User: A leucine near the tail of a bacterial GCN5-related N-acetyltransferase sits in a helix, surrounded by side chains from a 74-residue minibinder. How do replacements in the binder affect this site?

Target: MVGDGFHIELLGAQDRGAFCSGVDALDRYFRERVTQDVRRRVSNCFVLLDAENQVAGYYTFAAAGIPLTDLPESLTKRLPRYPSLPAGLIGRLAVERRYQRRGLGALLVVDAVARALRAEPAIYALVVDAKDEHAAAFYARLGFHRFTSQSNRLFIPISEIAKRLSGQEK

Starting binder: MTKEKFEKFLDEIMPDDEELKKNARKILLKIMEKREKGEELTDDEWFEAQIFLKEGFDPDDKELLEYLKELENQ

The two are predicted to dock like this:
Amino acid sequence: MVGDGFHIELLGAQDRGAFCSGVDALDRYFRERVTQDVRRRVSNCFVLLDAENQVAGYYTFAAAGIPLTDLPESLTKRLPRYPSLPAGLIGRLAVERRYQRRGLGALLVVDAVARALRAEPAIYALVVDAKDEHAAAFYARLGFHRFTSQSNRLFIPISEIAKRLSGQEK
Amino acid sequence: MTKEKFEKFLDEIMPDDEELKKNARKILLKIMEKREKGEELTDDEWFEAQIFLKEGFDPDDKELLEYLKELENQ
């Protein structure tokens, strides 16, 4: 099954020096900046490790808000009229080049979903940044929706995860 | 026990919705039976299986499988 032999843990002392996703900005962030963001509580970082404990991927995870006005009216009709809703943000997500196209990006997203389901602070939805249409298509295949305003972001309500686990239509 | 933990999980994410819980039990049972037979999961089944696994419900857990089979036969 995809994901066998891999595990995910919080960023710590893992060796990041050889990590290469093929996207220079994501690689430099992971090697050089993410530790400071974690120390400042700007974001958490979760690291995917292979069976030899080599870094195979990472994602960042932080609290965020969704402005109510960014959501489809069909969703907001039954929501309280709060200015924003609580969300979990996957700000960055990268997979090591040799492990790409094996479903490990989806495994990282699943990890974030599971953390959102367990979160003690309420999380209405996960939000992701998709810098291009290739990234957006990846998240859309996992069930994320585009915001009604034009945006590089997609979202998935956590209540929708429960429906998926029960076999209801997306 | 695993079965009690699983039912508590369903209660937490599907409060007061017995039809959703019943369907979720069927979904997990289907995944577990496919795994037992060596059949491939669809992309959707894989996603569901990974969520269950992250919540502590291993698709290869024989005791959980027997519990779900018993419920389906009632």

Expert: That leucine is the target's L165. The binder's third helix lies against it and across the target helix spanning A106 to R118. Every structure and outcome here is computed, and none is measured in a lab.

User: The first step combines R35Y, in the binder's second helix, with K54L and E55W in its third. R35 touches target M1, while K54 and E55 form salt bridges with target D111 and R118. How does binding compare with the start?

Expert: It is predicted to be far worse, with no reliable placement of the binder. Losing both salt bridges may be responsible, but the replacements can't be judged separately.

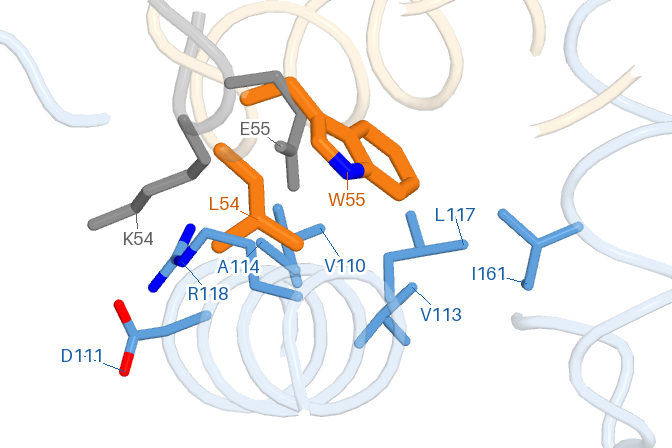
K54L and E55W overlaid on the starting pose near target D111, A114 and R118, with old side chains gray, new ones orange and target residues blue. Throughout, dashed lines are the polar contacts of just the one model drawn; the description keeps to bonds found in a majority of the models.

User: Which way does affinity move with W46L, Q50M and E55Q? Binder W46 covers target M1, V2, A106, L107 and V110 and hydrogen-bonds to V2's backbone. Q50 touches L107 and V110, and E55 pairs with R118.

Expert: Sharply downward in the prediction, and the pose is uncertain. Leucine has neither tryptophan's broad ring nor its hydrogen-bond donor, making W46L a plausible but unproven cause.

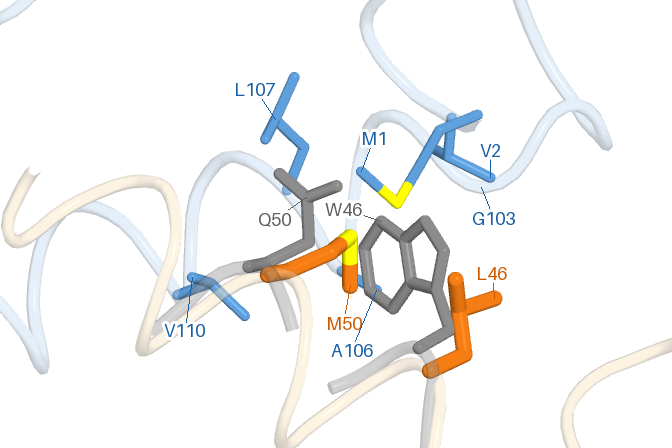
W46L and Q50M beside target M1, V2, L107 and V110.

User: Binder E48, in the third helix, rests against target L165. Is E48Q likely to make the binder stickier?

Expert: Yes, it is predicted to be stickier, and becomes the current lead. Q48 keeps that contact and adds a hydrogen bond to target R164's backbone. The likely reason is that an amide can donate to a carbonyl, which a charged carboxylate cannot.

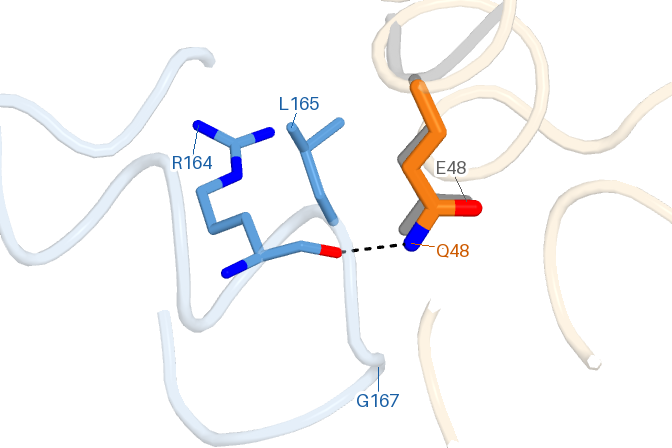
E48Q beside target R164 and L165.

User: Binder K54 touches target A114 and pairs with D111. For K54R, what is the direction of any change?

Expert: Downward: modelled binding deteriorates. Arginine keeps both contacts but comes close to target R115, so repulsion between positive charges may count against it in this pose.

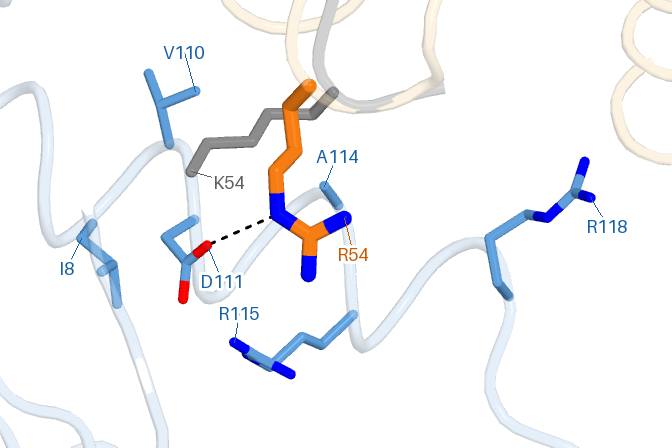
K54R near target D111, A114 and R115.

User: Binder M14, in a loop, touches target A162, and I27, in the second helix, touches S166 and G167. Following M14F and I27V, how does binding compare with the current lead?

Expert: It is predicted to be comparable, so neither is kept. F14 adds target S166 while the shorter V27 loses G167, perhaps an even trade.

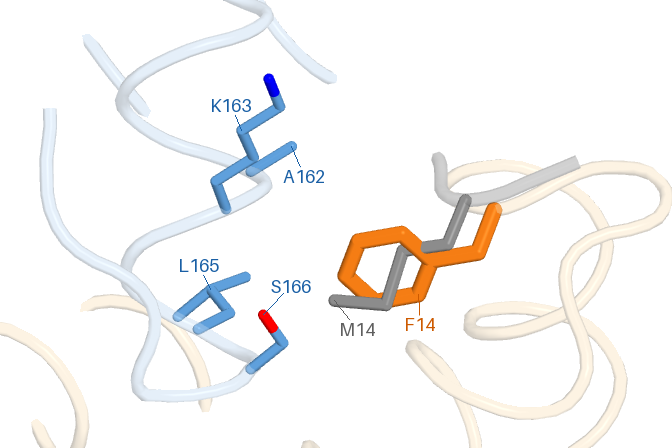
M14F beside target A162 and S166.

User: Where does affinity move when M14F, at target A162, is paired with K54R, at D111 and A114?

Expert: Downward, by prediction. F14 adds target S166, R54 adds L107 and binder I51 reaches A114, while I27 loses G167. No repulsion from R115 appears this time, and the contacts don't readily explain the decline.

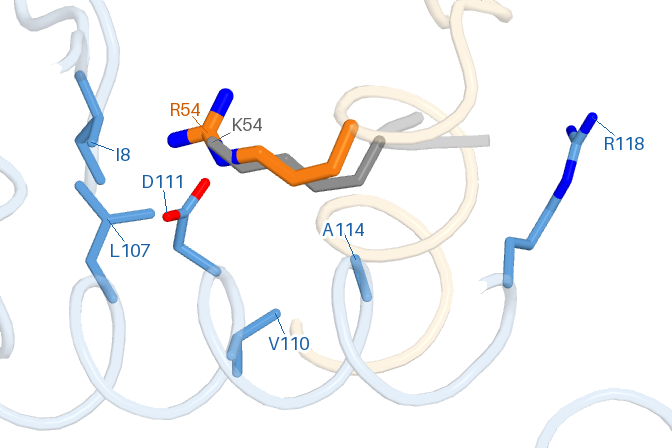
K54R among target L107, D111 and A114.

User: In the current lead's third helix, D44 only grazes target R164 and Q50 touches V110. Are D44S and Q50E likely to make it stickier?

Expert: No, it is expected to be far less sticky. S44 hydrogen-bonds to target E169, and E50 still meets V110. Putting a charge against that hydrophobic surface could be costly, though the step doesn't isolate it.

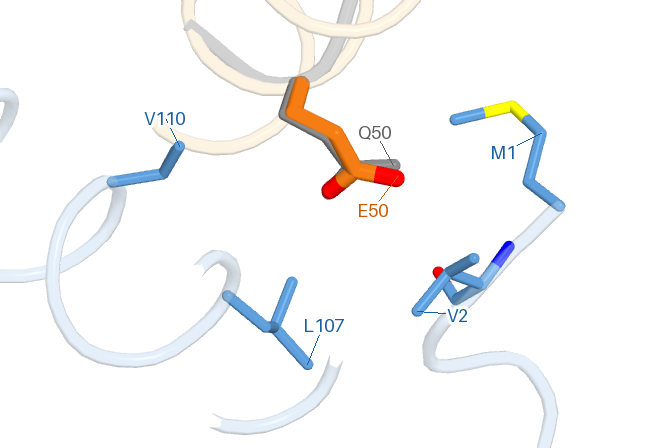
Q50E near target V2, L107 and V110.

User: What is the direction for M14F, I27V and K54R together, replacing side chains that touch target A162, S166 and G167, and D111 and A114?

Expert: Downward: predicted binding weakens. Binder E12 gains a salt bridge to target R118, but R54 again approaches R115, and both W46 and I51 leave V110. That looser hydrophobic packing may outweigh the new pair.

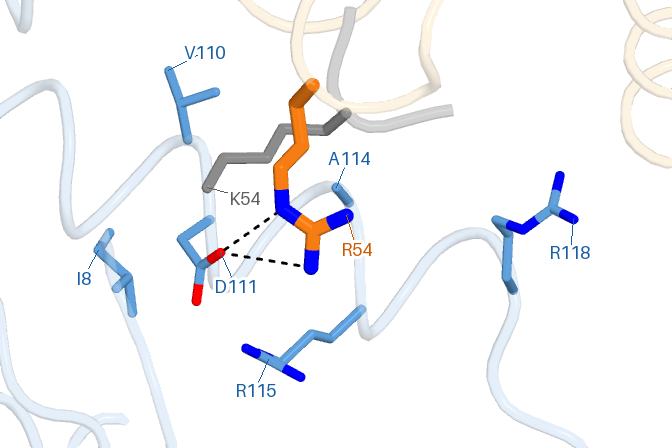
K54R with target V110, D111 and R115.

User: Following M14F alone, at the loop position touching target A162, how does the binder compare?

Expert: It is predicted to bind worse than the current lead. F14 adds target S166, but binder I27 loses G167. The rigid ring may nudge the neighboring packing, although its pairing with I27V comes out level.

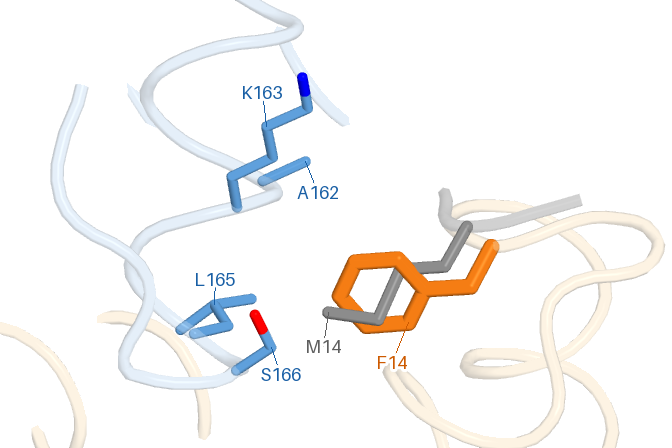
M14F near target A162, L165 and S166.

User: Binder L20, in the second helix, touches target S166 and Q168. F47, in the third, touches V110, I161 and R164. Which way does affinity move with L20F and F47A?

Expert: Steeply downward in the model, with no trustworthy pose. Alanine probably leaves a hollow where the ring bridges two target helices, though the bulk of F20 could also contribute.

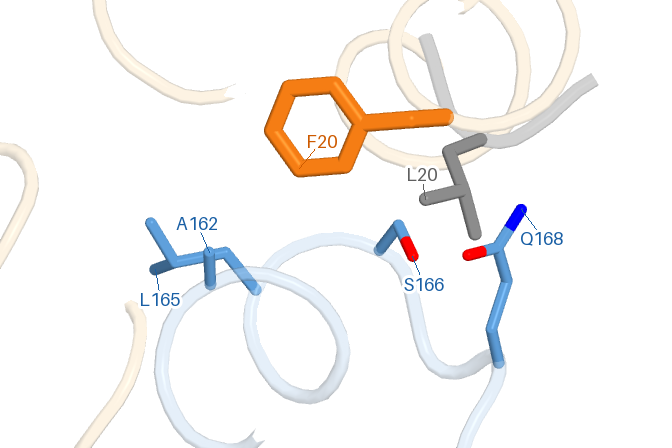
L20F near target S166 and Q168.

User: Are I13V, A24R and Q48Y likely to add stickiness? Binder I13, in the first helix, brushes target L117, A162 and L165. A24, in the second, brushes L165 and S166. Q48 touches L165 and bonds to R164's backbone.

Expert: No, the prediction is much less sticky, and the binder's position is unresolved. Two larger side chains may crowd target L165, and Q48's amide is gone, but the causes can't be separated.

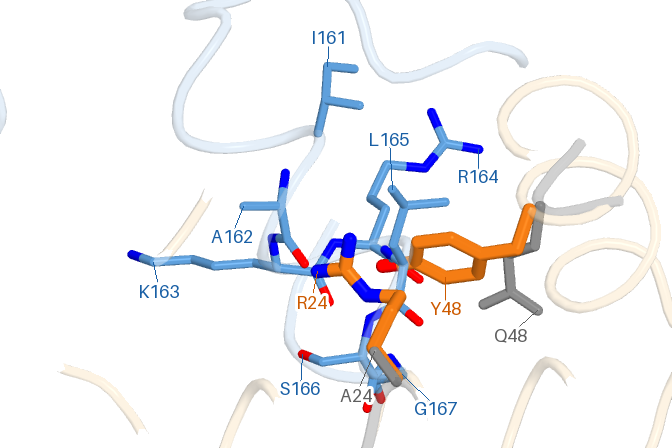
Q48Y and A24R overlaid on the current lead's pose near target R164, L165 and S166.

User: For F47L alone, replacing the ring against target V110, I161 and R164, what is the direction?

Expert: Downward: computed binding declines. L47 trades those contacts for target L142. Binder I51 gains I161 but loses V113, and W46 leaves V110. Hydrophobicity alone seems insufficient here without the ring's shape.

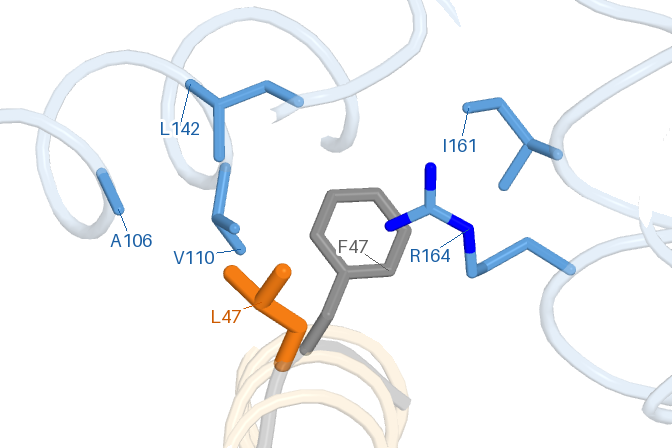
F47L among target V110, L142, I161 and R164.

User: Following L20H, I27V and K54R, how does binding compare? The old side chains touch target S166 and Q168, S166 and G167, and D111 and A114, respectively.

Expert: It is predicted to be better, and all three enter the current lead. H20 hydrogen-bonds to target Q168, and V27 keeps S166. R54 adds L107 and retains its salt bridge without approaching R115, while binder I51 gains A114. Since K54R fares worse in earlier steps, the benefit seems to depend on the combination.

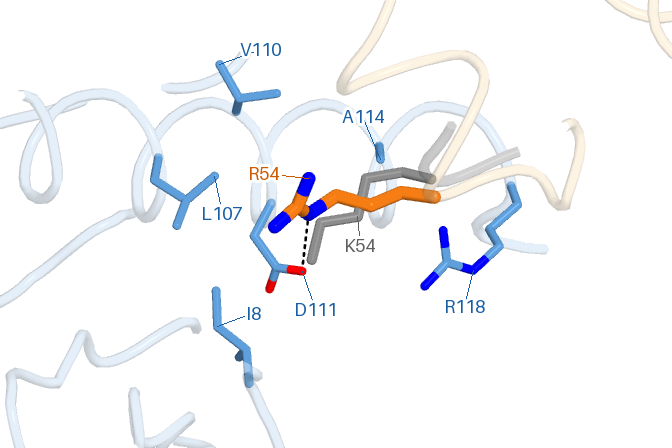
K54R against target L107, D111 and A114.

User: Binder H20 now bonds to target Q168, and E55 pairs with R118. Which way does affinity move with H20L and E55L?

Expert: Upward, in the prediction, making this the current lead. The restored L20 hydrogen-bonds to target S166 through backbone, and L55 lies against A114, L117 and R118. Binder V27 gains L165, and R54 gains V110 and a backbone hydrogen bond with R118, though I51 loses V110 and A114. Covering that largely nonpolar patch may be worth more than an exposed salt bridge, but H20L could share the credit.

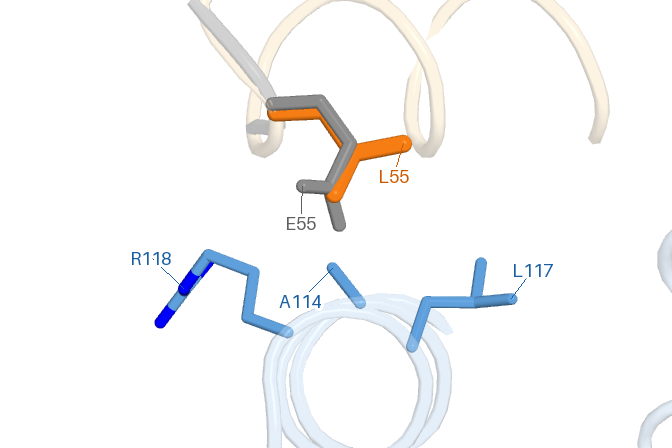
E55L beside target A114, L117 and R118.

User: Binder F47 now touches target V110 and R164. Is F47R likely to make it stickier?

Expert: No, likely less sticky, according to the model. R47 keeps target V110 and reaches L142 but loses R164. Elsewhere, binder V27, R35 and W46 lose L165, M1 and V110, respectively. A flexible, charged side chain seems a poor substitute for the ring in this hydrophobic spot.

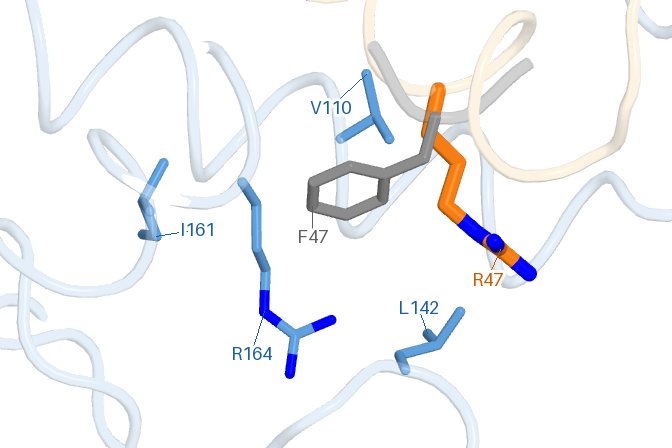
F47R near target V110, L142 and R164.

User: Binder R54 lies along target L107 and V110, pairs with D111 and has a backbone hydrogen bond with R118. For R54Q, what is the direction?

Expert: Downward: predicted binding falls. Only the backbone bond survives. Glutamine is shorter and neutral, which probably costs both the packing and the salt bridge.

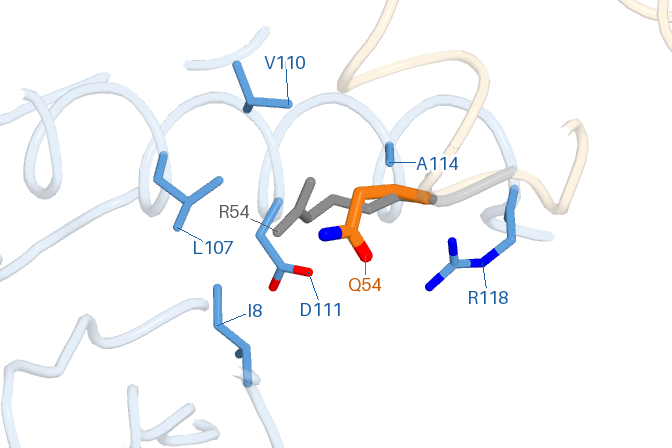
R54Q near target L107, V110, D111 and R118.

User: Which design is best overall, and what does this target want?

Expert: The best carries I27V, E48Q, K54R and E55L. Its modelled interface is confident, and it is predicted to bind far better than the start.

Final binder: MTKEKFEKFLDEIMPDDEELKKNARKVLLKIMEKREKGEELTDDEWFQAQIFLRLGFDPDDKELLEYLKELENQ

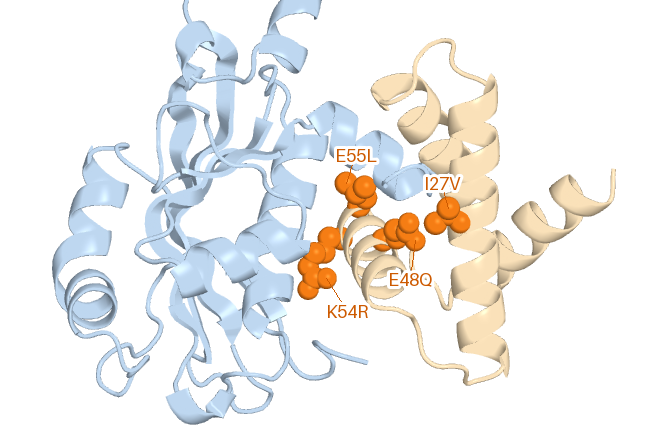
The whole final complex, with the target pale blue, the binder pale orange and side chains differing from the start as orange spheres.

The predictions favor a hydrophobic face on the binder's third helix. Keep phenylalanine at 47 against target V110 and R164. W46 covers target M1, V2, A106, L107 and V110 and looks worth keeping, though it is never replaced alone. Binder F9, V27, I51 and F52 enclose target L165.

Around that core, they favor a neutral amide at binder 48 for target R164's backbone and a long, positive side chain at 54 for D111, with arginine favored only in combination. Leucine at 55 appears to suit target A114 and L117.

They disfavor leucine or arginine at binder 47, glutamine at 54 and phenylalanine alone at 14. More tentatively, avoid a negative charge at 50, extra bulk beside target L165 and a positive charge close to target R115.